# Nanobody recognition of a Bradyrhizobium peptidoglycan-binding protein

The target is a peptidoglycan-binding protein from Bradyrhizobium.

Target sequence: MRERSTLGDRARSTILRPSAPIPLGNRNERRIAAVQRALTKYGYGQLQPTGTGGTDTQAAIVKFERSRKLPVTGQVSDRLVRELTAVIGHPVE

Starting nanobody, numbered sequentially along the chain: QVQLVESGGGLVQPGGRLRLSCAASGFSFSNMFYQWYRQSPGTERELVAAIMDPVNYTDYGDSVKGRFTISRDNAKTTVYLEMNSLKPEDTATYYCSAGTITKTYWGRGTQVTVSS

In silico complex, binder last:
């Protein structure tokens, strides 16, 4: 897939009321938040799914990468998402 | 903007030692994931060492384990690579990197040459 997602994935900030604040990075911040949720659920950290990352998110990624014997990057990447998907058995959301 | 400047490379005899420094400057450098990589002509860049401080994470490439030590000085925002028992196969350009979960910053590299 070429990242040409549906138009809904580029959702505007017209959606006003789940939480303040509304993430500005749209797809990337939603992806990071989904990764944070998956890493927390599977015991790699205790992360709030903020869509932004600090040291705690990076450390959780590193722990996961090491446990899976992946190249250790500490980064949210397509590889990280594929490997998380394989572990959890459904799309990272 | 984040800037990484490596220093301490040079020519050394087999069995010798060097200490590389990676001086980081720019905004909000604390608690980044720091790595040393190296690359010889005709090869891919390979991980040499990594450090992430608040979780006491360190790691080393298999070929340097036991000989190289990564460390950092948070007050100086500087990462070090102490290289002992150097071998000709350690000859390479050594690069420092600093990373967030989405970005990697690279230095320009410093040359290490191990030769008789």
């Amino acid at each position: 897939m070429r990242e040409r997602s549906t138009l809904g994935d580029r959702a505007r900030s017209t959606i006003l009321r789940p939480s303040a604040p509304i993430p500005l990075g749209n797809r990337n911040e939603r992806r990071i938040a989904a990764v944070q949720r998956a890493l927390t659920k599977y015991g790699y950290g205790q992360l709030q799914p903020t869509g932004t990352g600090g040291t705690d998110t990076q450390a959780a990624i590193v722990k996961f990468e090491r446990s899976r014997k992946l190249p250790v990057t500490g980064q949210v990447s397509d590889r990280l998402v594929r490997e998380l998907t394989a572990v959890i058995g459904h799309p990272v959301e | 903007q984040v800037q990484l400047v490596e220093s301490g490379g040079g020519l050394v005899q087999p069995g010798g030692r060097l200490r590389l420094s990676c001086a980081a400057s720019g905004f909000s450098f604390s608690n980044m994931f720091y790595q040393w990589y190296r690359q010889s002509p005709g090869t891919e860049r390979e991980l040499v060492a990594a450090i992430m401080d608040p979780v006491n994470y360190t790691d080393y490439g298999d070929s340097v384990k036991g000989r190289f030590t990564i460390s950092r000085d948070n007050a100086k925002t500087t990462v070090y690579l102490e290289m002992n028992s150097l071998k000709p196969e350690d000859t390479a350009t050594y690069y420092c990197s600093a990373g967030t979960i989405t970005k990697t910053y690279w230095g320009r590299g410093t040359q290490v040459t191990v030769s008789s």

All structures and outcomes here come from prediction rather than measurement.

## The binder loops around target Gln58

Given F33G, P54T and K103R, the first design is expected to fall far short of the incumbent, here the starting nanobody, in binding the target. In the incumbent, Phe33 of CDR1 lies against target Gln58, Val62, Val72, Thr73 and Gly74. Pro54 of CDR2 rests on target Thr55, and the backbone of Lys103 in CDR3 hydrogen-bonds to target Gln75. The variant cannot be placed reliably, so its contacts are unknown. Removing a broadly packed aromatic ring is a plausible cause, although the effects of the three substitutions cannot be separated.

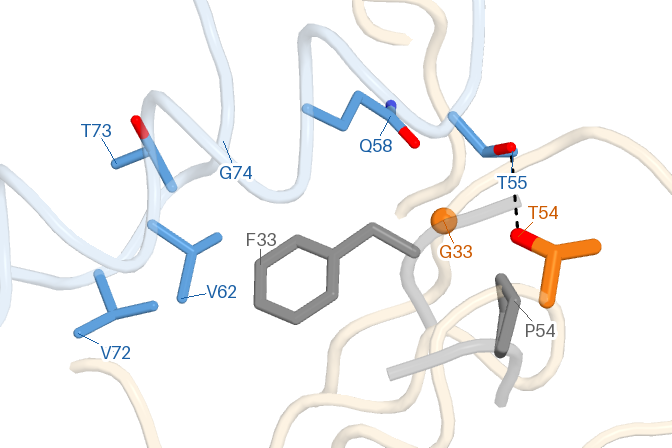
F33G and P54T near target Thr55, Gln58, Val62 and Val72, with old side chains gray, new ones orange and target residues blue. Here and below, any dashes link polar atoms that lie close in one sampled model; the text follows the consensus of the predictions, so the two can differ.

The M52L variant is predicted to engage the target about as strongly as the incumbent does. Met52 of CDR2 sits against Gln58 and Ala59 on a target helix, and leucine meets the same residues. One medium-sized nonpolar side chain apparently stands in for the other. With nothing gained, methionine stays.

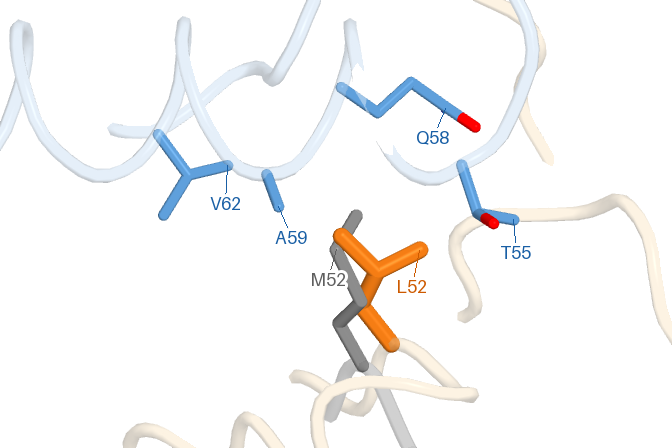
M52L beside target Thr55, Gln58, Ala59 and Val62.

Against the incumbent, the design with V55Y, I101Q and T104H has far weaker predicted binding. No dependable arrangement of the complex emerges. Before the change, binder Val55 touches target Ala59, and binder Thr104 hydrogen-bonds to target Gln75. Ile101 of CDR3 nestles among target Ile32, Gly53, Thr57, Gln58, Ile61 and Val76, and shares a main-chain hydrogen bond with that valine. Burying a glutamine amide among aliphatic side chains would probably be costly, though the other substitutions may contribute.

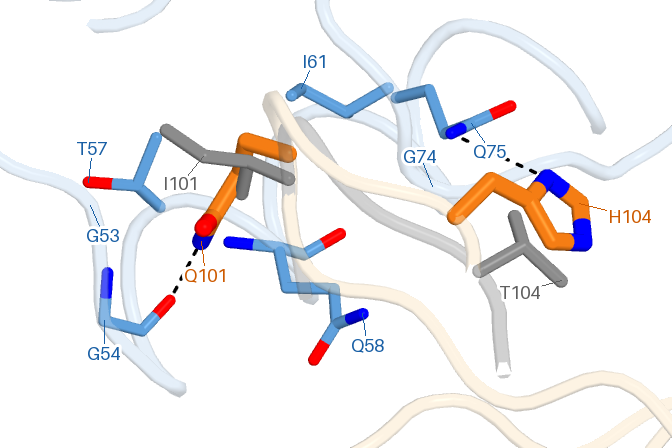
I101Q and T104H with target Gly53, Thr57, Gln58, Ile61 and Gln75.

With M52R, D59N and G99D, computed affinity is greatly diminished versus the incumbent, and the binder's position is again uncertain. Arginine brings charge to the place where Met52 meets the target helix. Asparagine removes the charge with which binder Asp59 forms a salt bridge to target Arg66. Aspartate adds bulk and charge at binder Gly99, whose backbone hydrogen-bonds to target Gln58. Any of these could account for the loss.

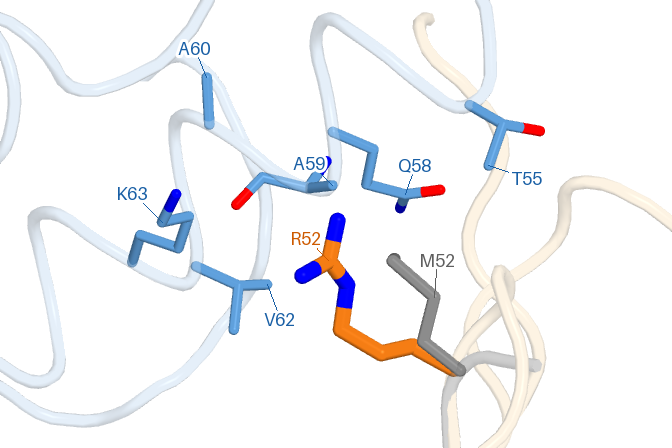
M52R, laid onto the earlier design's pose, near target Thr55, Gln58, Ala59, Val62 and Lys63.

Given Q35F, M52Q and V55M, the variant is expected to bind less well than the incumbent. Binder Gln35 hydrogen-bonds to the backbone of target Val72, whereas phenylalanine cannot and only grazes target Gln58 and Thr73. Gln52 leaves target Gln58 and Ala59 to pack against and hydrogen-bond with target Thr55, and Met55 finds no lasting partner.

Neighboring binder residues adjust. Phe33 trades target Val72 and Thr73 for Ala59, Tyr57 loses target Arg66, and Tyr37 and Leu47 reach target Val72. The new contacts apparently fail to repay those lost, and the starting nanobody remains the incumbent.

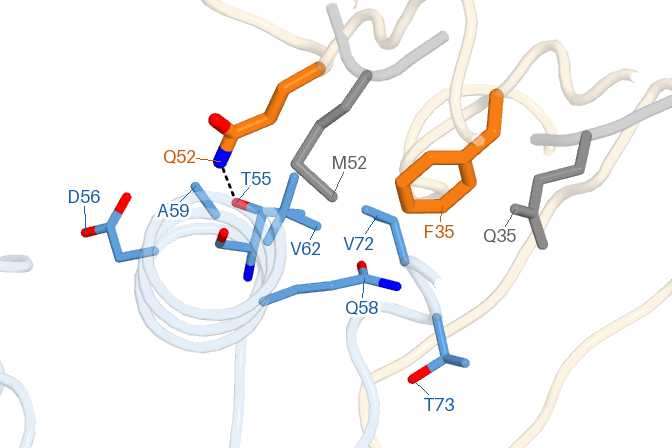
M52Q and Q35F with target Thr55, Gln58, Ala59, Val72 and Thr73.

The G99A variant is modelled as engaging the target more strongly than the incumbent, and it is carried forward. Alanine keeps the backbone hydrogen bond from CDR3 to target Gln58, while elsewhere the salt bridge between binder Asp59 and target Arg66 disappears. These contacts do not explain the gain. A methyl group may restrain the loop or fill a small gap, and the salt bridge seems dispensable.

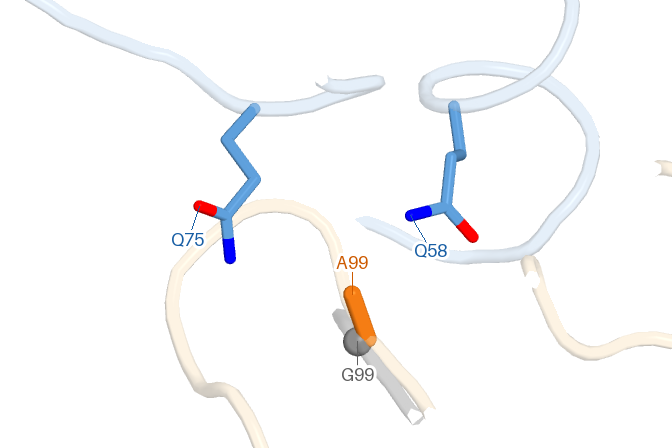
G99A beside target Gln58 and Gln75.

Set against the new incumbent, M52I is weaker in predicted binding. Met52 here touches target Gln58, Ala59 and Val62, and isoleucine keeps them all while adding target Thr55. Wider contact therefore need not mean a better fit. Since leucine is tolerated, the difficulty may be shape: isoleucine branches next to the backbone, which limits how it can settle against the helix.

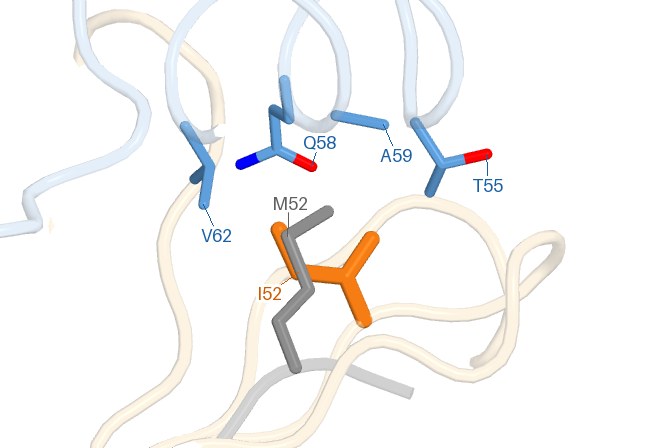
M52I beside target Thr55, Gln58, Ala59 and Val62.

With I101H, predicted affinity drops far below the incumbent's. The binder no longer has a credible position on the target, so histidine's contacts cannot be described. This time the loss belongs to position 101 alone. The pocket lined by target Ile32, Ile61 and Val76 appears to suit an aliphatic side chain much better than a flat, polar ring, which agrees with the earlier design containing glutamine here.

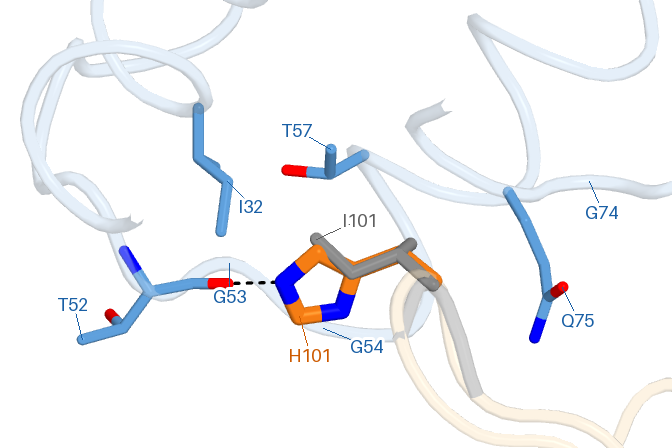
I101H near target Ile32, Gly53, Thr57 and Gln75.

## The margins near target Thr55, Val62 and Ile32

Given N31T, V55I and T102L, the variant is expected to surpass the incumbent in binding. In CDR1, Thr31 hydrogen-bonds to target Thr55, on which asparagine simply rested. In CDR2, the extra carbon of Ile55 extends its contact from target Ala59 to Val62 as well. In CDR3, Leu102 settles against target Ile32, where threonine only brushed Ile32 and Gln75. Better coverage of nonpolar surface is a reasonable explanation, but no single substitution can claim the gain. All three join G99A in the incumbent.

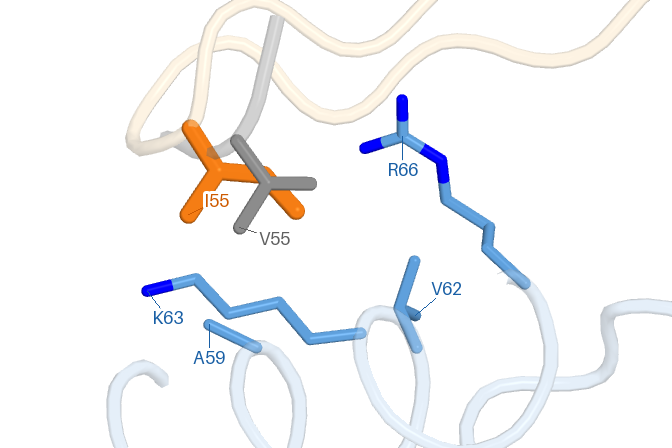
V55I with target Ala59, Val62, Lys63 and Arg66.

The D53S variant is computed to hold the target about as firmly as the incumbent does. Neither aspartate nor serine at this CDR2 position makes a persistent contact with the target. Elsewhere, binder Met52 gains target Val62, and binder Gln35 loses its hydrogen bond to the target Val72 backbone. The charge at position 53 seems to matter little, and aspartate is kept.

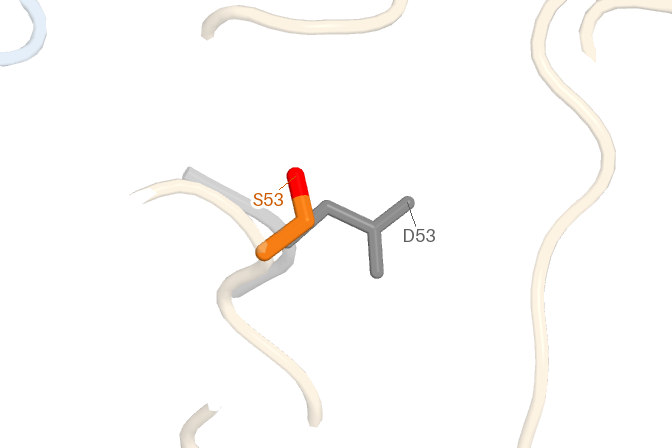
D53S, with no target residue close enough to be drawn.

Compared with the incumbent, L102I is roughly equivalent in predicted binding. Leucine lies against target Ile32, while its isomer only skims target Ile32 and Gln75. Loosening this contact has little apparent cost, which cautions against crediting Leu102 with the earlier joint gain. Leucine remains in place.

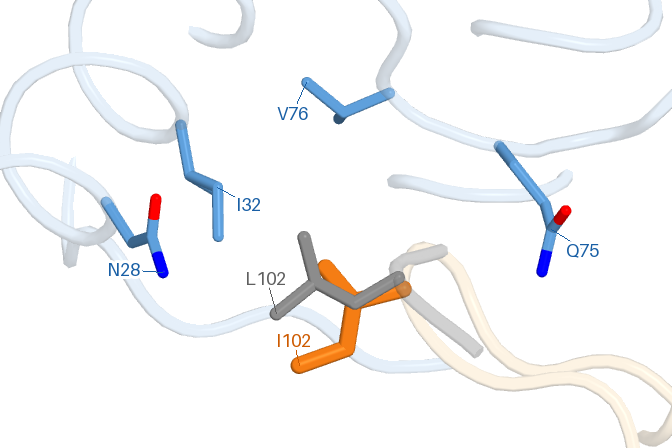
L102I near target Asn28, Ile32, Gln75 and Val76.

With I55W, modelled affinity is sharply diminished versus the incumbent. Binder Ile55 spans target Ala59 and Val62, but tryptophan retains only Ala59 despite its size. Valine and isoleucine both fit here, so the helix surface probably suits a compact branched group and offers a rigid indole no comfortable seat.

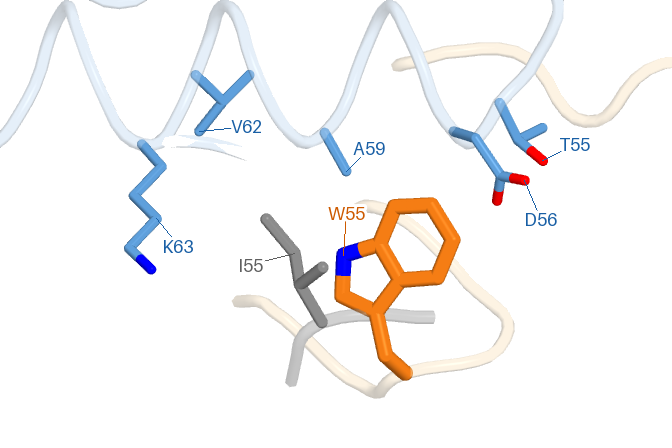
I55W beside target Thr55, Asp56, Ala59, Val62 and Lys63.

## The target loop from Val72 to Val76

Given A99Q, the design is expected to fall short of the incumbent in binding. Both residues make the backbone hydrogen bond to target Gln58, but Ala99 in this incumbent also leans on target Gln75, a contact that glutamine loses. Alanine thus fares better than both glycine and a longer polar residue, suggesting room for about a methyl group. The earlier design containing G99D is consistent with this reading, though it does not isolate the position.

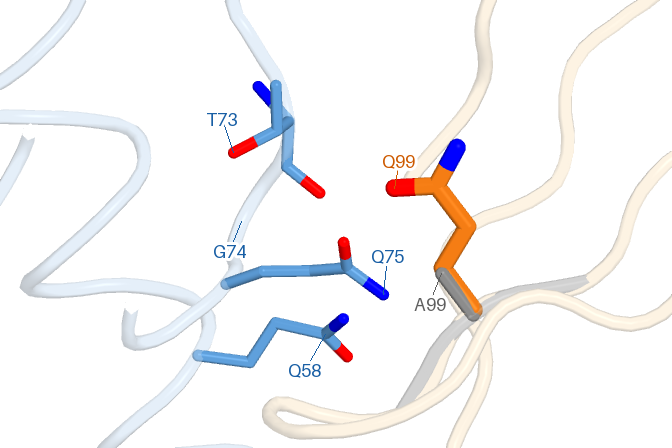
A99Q with target Gln58, Thr73, Gly74 and Gln75.

The K103R variant is predicted to engage the target about as strongly as the incumbent, and it is not adopted. Binder residue 103 hydrogen-bonds to target Gln75 through its backbone, so exchanging one long cationic side chain for another leaves the bond intact. Binder Thr31 also gains packing against target Thr55, without evident benefit. This makes K103R an unlikely cause of the first design's loss.

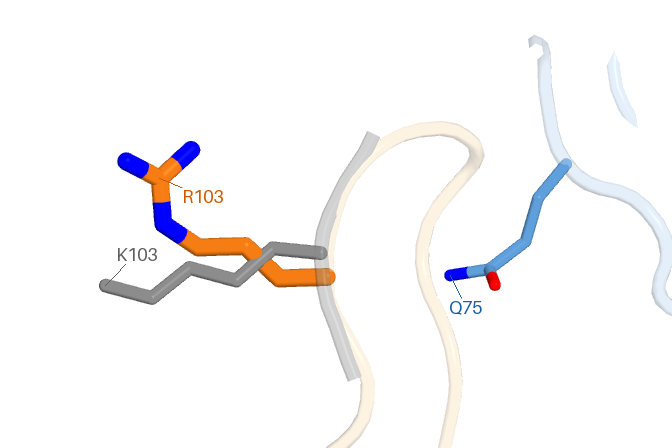
K103R beside target Gln75.

Relative to the incumbent, F33A is far weaker in computed binding. The binder's phenyl ring covers target Val72, Thr73 and Gly74, whereas alanine scarcely reaches target Gln58. Hydrogen bonds also vanish between binder Gln35 and the target Val72 backbone, and between the binder Thr100 backbone and target Gln58. The ring appears both to supply packing and to hold neighboring polar groups in register. Its removal could by itself explain the first design's result.

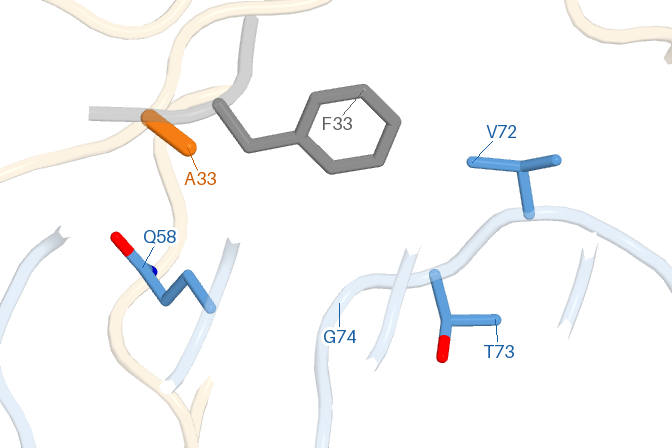
F33A with target Gln58, Val72, Thr73 and Gly74.

## The helix face at target Gln58, Ala59 and Val62

With M52K, expected affinity is greatly reduced versus the incumbent. Lysine preserves methionine's contacts with target Gln58 and Ala59 and adds a hydrogen bond to target Thr55, while binder Pro54 loses its hold on that threonine. The new bond probably cannot pay for stripping water from a charged amine. The earlier combinations containing arginine or glutamine at position 52 point the same way.

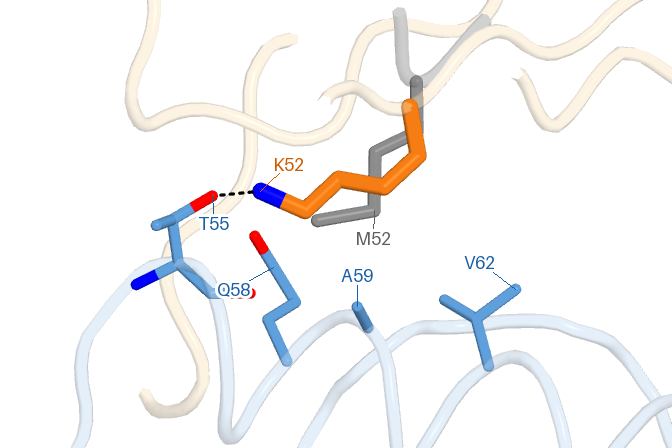
M52K beside target Thr55, Gln58, Ala59 and Val62.

Given M52F, the variant is expected to surpass the incumbent in binding, and it takes its place. Phenylalanine retains target Gln58 and Ala59 and adds Val62, which methionine reaches in only some of the modelled complexes. Binder Ile55 meanwhile shifts from target Ala59 to Lys63. A flat nonpolar ring plausibly covers this face more fully than methionine or leucine, without lysine's charge or isoleucine's branch near the backbone.

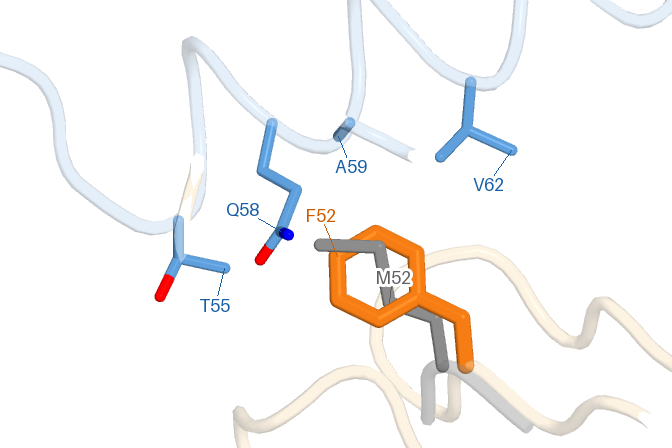
M52F beside target Thr55, Gln58, Ala59 and Val62.

## The interface as a whole

The best design overall carries N31T, M52F, V55I, G99A and T102L. Its predicted binding is far better than that of the starting nanobody, and its interface is modelled with confidence.

Final sequence: QVQLVESGGGLVQPGGRLRLSCAASGFSFSTMFYQWYRQSPGTERELVAAIFDPINYTDYGDSVKGRFTISRDNAKTTVYLEMNSLKPEDTATYYCSAATILKTYWGRGTQVTVSS

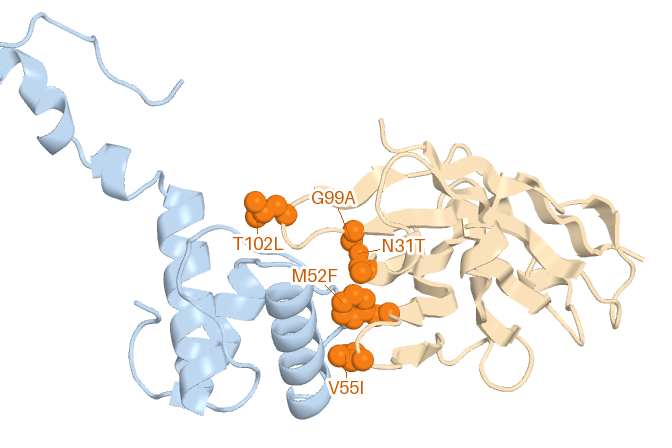
The final complex, with the target pale blue, the binder pale orange and the side chains that differ from the start as orange spheres.

The predictions favor a binder built on two nonpolar anchors: aliphatic Ile101 in the pocket of target Ile32, Ile61 and Val76, and aromatic Phe33 against the target loop from Val72 to Gly74. Along the target helix, they favor phenylalanine at binder position 52 and a compact branched residue such as isoleucine at 55. Binder Tyr57 lies alongside, on target Val62, Arg66 and Val72, although its importance is untested.

Alanine is preferred at binder position 99, within a CDR3 whose backbone hydrogen-bonds to target Gln58, Gln75 and Val76. Binder positions 53, 102 and 103 accept the modest exchanges tried there.

The predictions argue against shrinking Phe33, placing polar or charged groups at 52 or 101, branching close to the backbone at 52, and adding much bulk at 55 or 99. On this surface, they favor well-fitted nonpolar packing over extra hydrogen bonds gained at its expense.